A minibinder for a helical surface of a DUF305 protein

The surface covered by this 64-residue minibinder lies on the helices of a bacterial DUF305 domain-containing protein. Two stretches that are distant in sequence meet there, mixing hydrophobic side chains with acidic and other polar ones.

Target sequence: MHTSCKLSNVAKNYLNTFHCISDEMICKMTEAELNNSISWNFIAQMIPHHQAAIEMSQNLLQYTTFIPLQNIACGIIEEQTRSIETMQEIQCSCGMRKNCSQDLCLYQRRMDQIMQNMFSKMSCAPDTNQLNVNFIREMIPHHMGAVEMSKTTLQYDICPQLKPVLNDIISSQQKGIRQMQQLLRQPGCA

Starting binder sequence: MRITRSMARIFLFRFRNRFGTSDLSGTSDETLLEVAQAAYGEYASPEDVAEIARRARPLVAALR

All structures and binding outcomes described here were predicted by computation, and none was measured. Each step applied one or two swaps to the incumbent, the best design up to that point, and compared the variant with it. Swaps always refer to the binder, which initially met the target mainly through its first helix, with further contacts from the second helix and the loop after it.

The first step combined p.Phe13Tyr with p.Pro58Glu, and predicted affinity was about unchanged. Binder Phe13 had rested against target Thr30, Asp112, Met115, Gln116 and Phe119, bridging both stretches of the site. Tyrosine kept those contacts and added a hydrogen bond to target Asp112, which may only have repaid the cost of displacing water. Position 58, in the binder's third helix, had no lasting contact before or after. The starting design remained the incumbent.

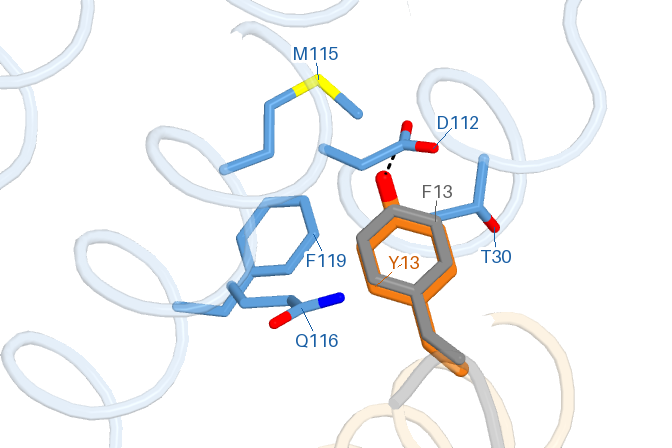
The p.Phe13Tyr swap, with the old side chain in gray, the new one in orange, and target Thr30, Asp112, Met115, Gln116 and Phe119 in blue. The close-ups each come from a single predicted structure, whose polar contacts are dashed; the text counts only contacts that most of the models share.

Pairing p.Arg9Tyr with p.Arg16Tyr gave a far poorer predicted binder. Binder Arg9 had lain across target Asp23, Ile26 and Cys27 and formed a salt bridge with the aspartate. Further along the first helix, Arg16 had paired with target Glu31 and hydrogen-bonded to the Thr30 backbone. The variant could not be placed reliably, plausibly because neutral tyrosines can supply neither salt bridge.

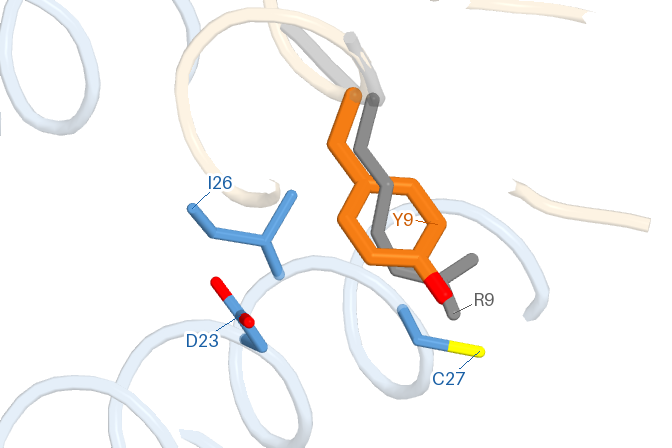
The p.Arg9Tyr swap beside target Asp23, Ile26 and Cys27.

On its own, p.Arg9Trp was predicted to be severely damaging. No dependable binding arrangement emerged, showing that a change at this position alone could unsettle the model. Arginine probably suits it by offering target Ile26 and Cys27 a flexible stalk and Asp23 a positive tip, whereas tryptophan is rigid and uncharged.

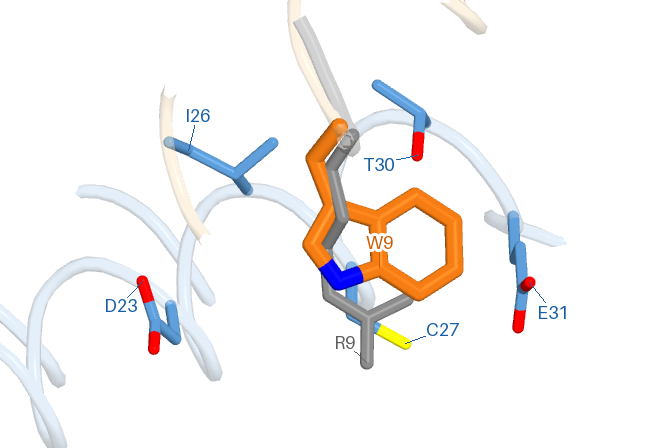
The p.Arg9Trp swap with target Asp23, Ile26, Cys27, Thr30 and Glu31.

With p.Ser6Asn, predicted affinity decreased sharply. Ser6, early in the binder's first helix, had hydrogen-bonded to the backbone of target Asp23. Asparagine can also donate a hydrogen bond, but it may be too long for such a close approach. The variant's position on the target was too uncertain to confirm this.

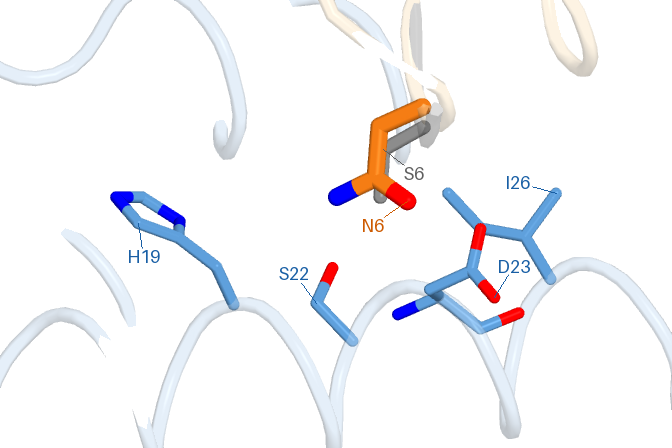
The p.Ser6Asn swap near target His19, Ser22, Asp23 and Ile26.

The next step joined p.Phe13Arg to p.Arg14Gln and was disfavored by the calculation. It put a charge where the binder's ring had met hydrophobic target Met115 and Phe119, and replaced an arginine that had leaned on and hydrogen-bonded to target Gln116. No trustworthy complex resulted, and either swap could have been responsible.

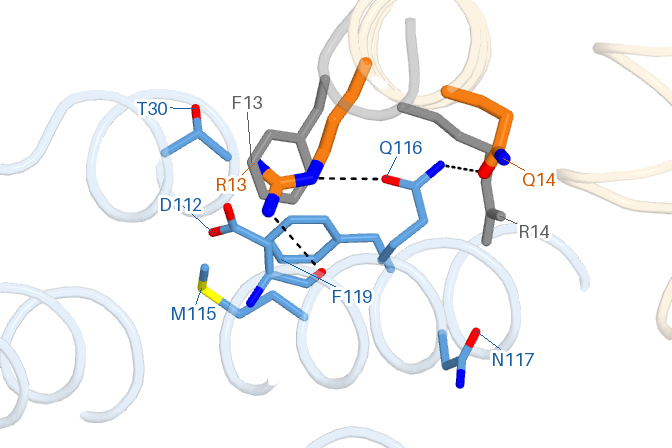
The p.Phe13Arg and p.Arg14Gln swaps among target Thr30, Asp112, Met115, Gln116, Asn117 and Phe119.

When p.Ile10Phe accompanied p.Phe13Tyr, the modelled interaction became much weaker. Binder Ile10 had nestled against target Ile26 and Phe119, but the variant had no well-defined placement. Since tyrosine at position 13 had been tolerated earlier, crowding by the larger Phe10 is a reasonable suspicion, although that swap was never tested alone.

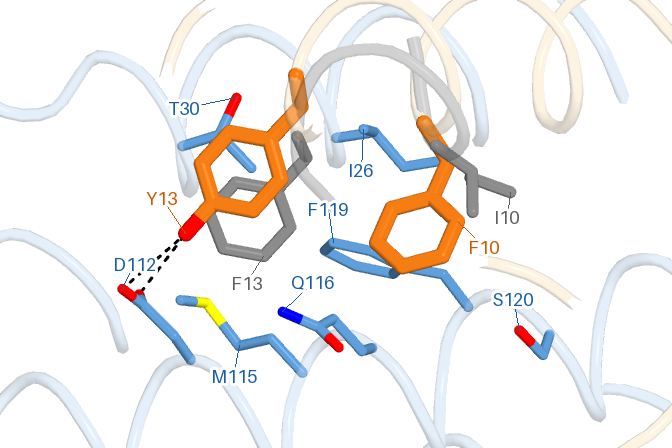
The p.Ile10Phe and p.Phe13Tyr swaps with target residues including Ile26, Met115 and Phe119.

The calculation strongly disfavored p.Arg9Asp together with p.Phe13Ile. The first swap put a negative charge where arginine had paired with target Asp23, and the second exchanged a broad ring for a smaller, branched side chain. Repulsion and lost packing are both plausible, though the new contacts could not be established.

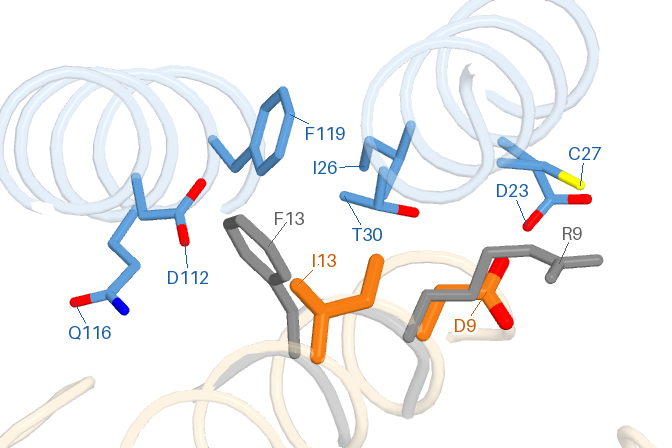
The p.Arg9Asp and p.Phe13Ile variant laid onto the earlier design's pose, with target residues including Asp23, Thr30 and Phe119.

In the loop after the binder's second helix, p.Tyr43Arg produced a poorer predicted binder. The tyrosine had covered target Ser120, Lys121 and Cys124, while the arginine variant found no convincing fit. A ring may suit this patch better than a positive charge brought close to a lysine.

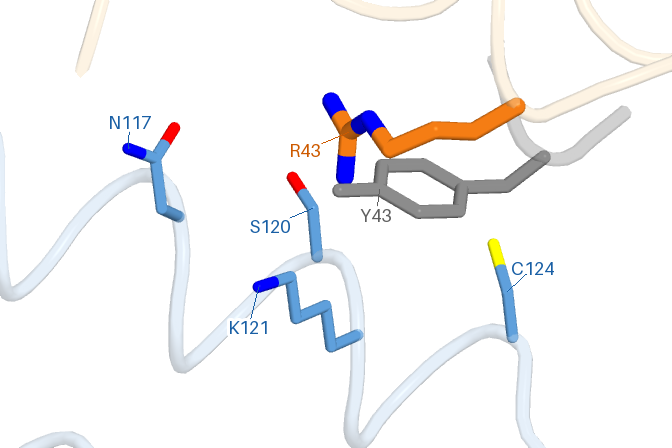
The p.Tyr43Arg variant laid onto the earlier design's pose, beside target Asn117, Ser120, Lys121 and Cys124.

After p.Phe13Leu and p.Arg14Lys were made together, predicted affinity decreased. The swaps preserved hydrophobicity and charge respectively, yet the binding geometry became uncertain. Leucine may not span the distance from target Thr30 to Phe119 as a ring does, or lysine may engage target Gln116 less well. The starting design was still the incumbent.

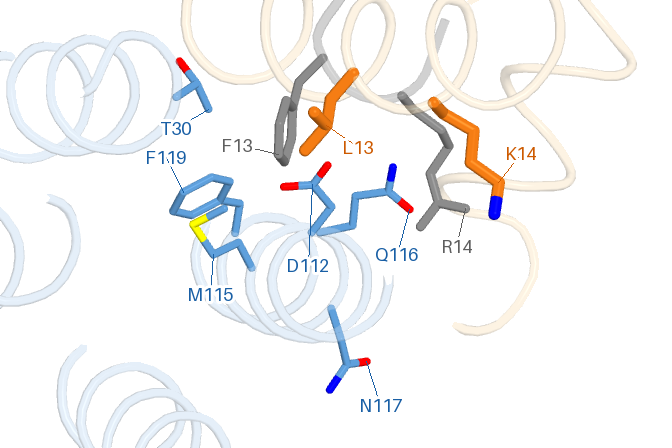
The p.Phe13Leu and p.Arg14Lys swaps facing target Thr30, Asp112, Met115, Gln116, Asn117 and Phe119.

The single swap p.Arg14Ala gave a far better predicted binder. Arginine had hydrogen-bonded to target Gln116 through its side chain. Alanine still touched that glutamine but bonded to it through the binder's backbone, and binder Arg5 gained packing against target Asp23. A small, helix-favoring residue may let the first helix settle more snugly, so a side chain that makes a hydrogen bond can still be a net cost. This variant became the incumbent.

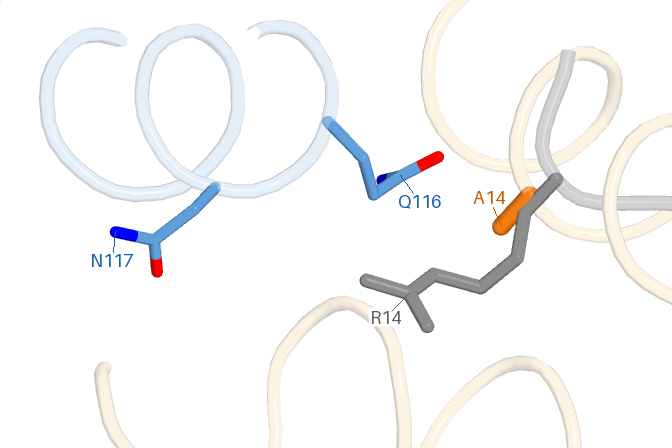
The p.Arg14Ala swap next to target Gln116 and Asn117.

On that background, p.Arg5Tyr with p.Arg16Leu made the modelled interaction much weaker. Binder Arg5 had formed a salt bridge with target Asp23, which tyrosine only grazed. Binder Arg16 had hydrogen-bonded to the backbone of target Thr30, whereas leucine found no consistent partner. The bond from binder Ser6 to the target backbone also disappeared, suggesting that the helix had loosened at both ends. Neither swap was kept.

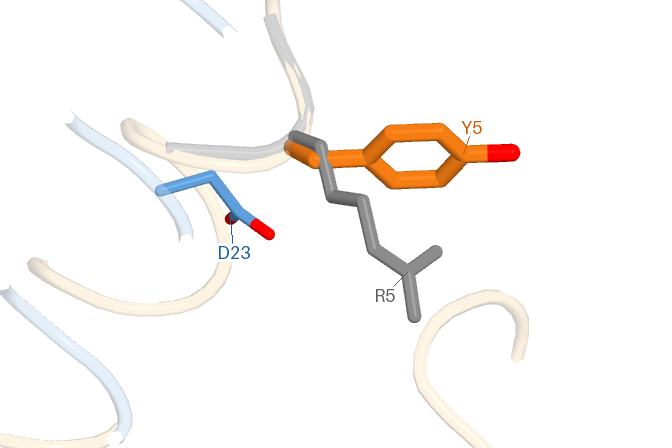
The p.Arg5Tyr swap opposite target Asp23.

Introducing p.Asn17Arg and p.Ala44Leu was predicted to be advantageous. In the binder's first helix, Asn17 had touched only target Asp112; arginine also reached Gln113 and Gln116 and hydrogen-bonded to the latter. In the loop, leucine settled against target Cys124, which alanine had scarcely reached. The backbone of binder Ile10 gained a hydrogen bond to target Gln116, while binder Arg5 lost its packing against target Asp23. Longer reach at either position could explain the gain, and both swaps entered the incumbent.

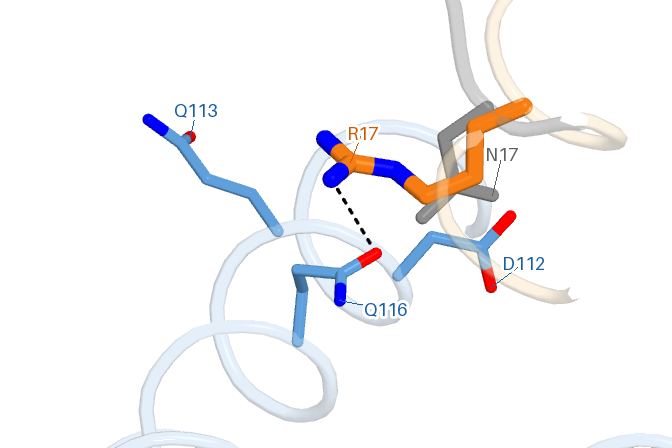
The p.Asn17Arg swap alongside target Asp112, Gln113 and Gln116.

With p.Arg2Leu and p.Tyr40Phe, predicted affinity increased. Arg2, in the binder's opening loop, had just brushed target Asn16, and leucine made no persistent contact. In the second helix, Phe40 lay against target Cys124 as tyrosine had, so that contact did not need the hydroxyl. Binder Arg5 regained its packing against target Asp23, but the contacts do not clearly explain the improvement. Both swaps were carried forward.

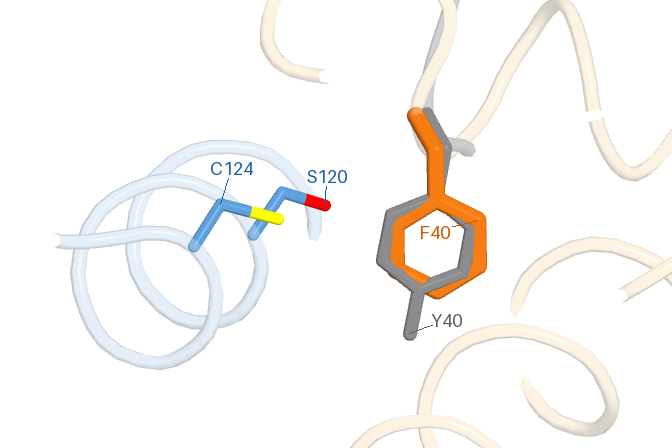
The p.Tyr40Phe swap near target Ser120 and Cys124.

Against this incumbent, p.Phe13Tyr plus p.Arg17His was a far poorer predicted binder. Tyrosine again kept the ring's contacts and hydrogen-bonded to target Asp112. Histidine also touched that aspartate but lost the arginine's contact with target Gln113 and its bond to Gln116. Those losses point toward the shorter, mostly neutral histidine, although the paired swaps leave the cause unproven.

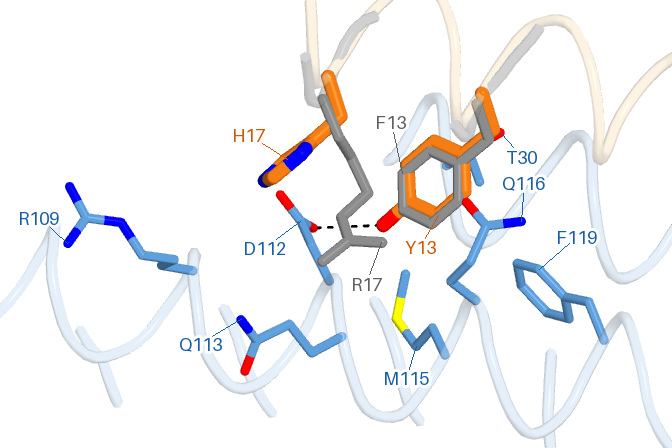
The p.Phe13Tyr and p.Arg17His swaps with target residues including Asp112, Gln113, Gln116 and Phe119.

Combining p.Arg9Tyr with p.Arg17His was predicted to be highly damaging. Tyrosine stayed against target Ile26 and Cys27 but gave up the salt bridge to Asp23, while histidine lay against target Arg109 and Asp112 without bonding to Gln116. Binder Thr4 lost contact with target His19, and binder Ser6 traded its bond to the backbone of target Asp23 for other hydrogen bonds to that residue. The remaining contacts apparently could not compensate for the two arginines, and the incumbent stood.

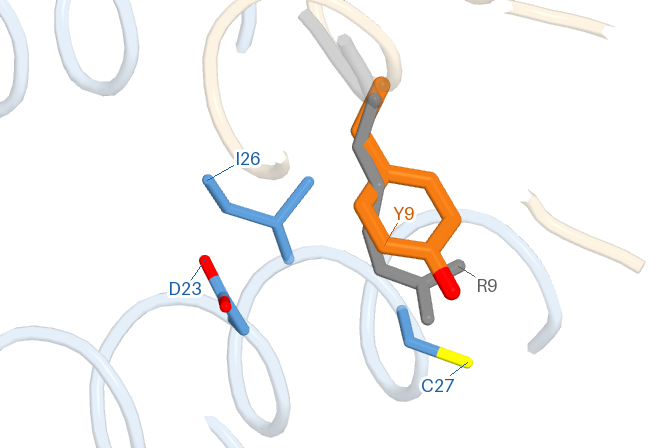
The p.Arg9Tyr swap with target Asp23, Ile26 and Cys27.

The best design overall therefore carried p.Arg2Leu, p.Arg14Ala, p.Asn17Arg, p.Tyr40Phe and p.Ala44Leu. It was a far better predicted binder than the starting design, with a well-defined modelled interface.

Final binder sequence: MLITRSMARIFLFAFRRRFGTSDLSGTSDETLLEVAQAAFGEYLSPEDVAEIARRARPLVAALR

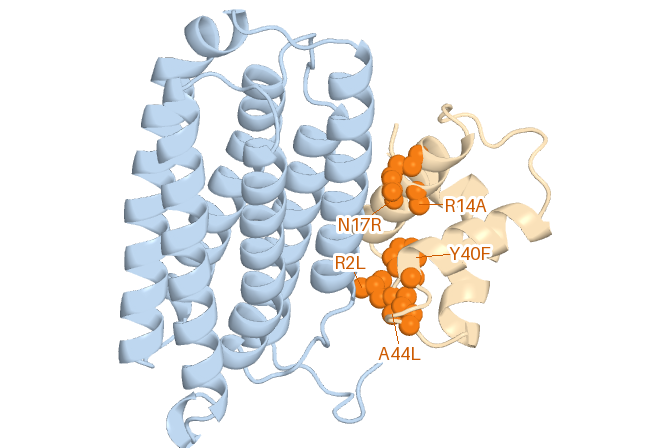
The whole final complex, with the target in pale blue, the binder in pale orange and the side chains that differ from the start as orange spheres.

For this target, the predictions favored a binder helix with a hydrophobic center and polar anchors. At the center, binder Ile10 met target Ile26 and Phe119, and an aromatic ring at position 13 spanned both stretches of the site. Binder arginines at positions 5 and 9 paired with target Asp23, one at 16 reached target Thr30 and Glu31, and one at 17 engaged target Asp112, Gln113 and Gln116. Small side chains were preferred at binder positions 6 and 14, serine and alanine respectively, with the alanine providing the only gain traced to a single swap. Binder Phe40, Tyr43 and Leu44 formed a second, largely hydrophobic patch around target Cys124.

The predictions disfavored tryptophan at binder position 9, asparagine at 6 and arginine at 43. On the less direct evidence of paired swaps, they also argued against trading the anchoring arginines for aromatic, aliphatic or acidic residues, enlarging position 10, or giving up the ring at position 13.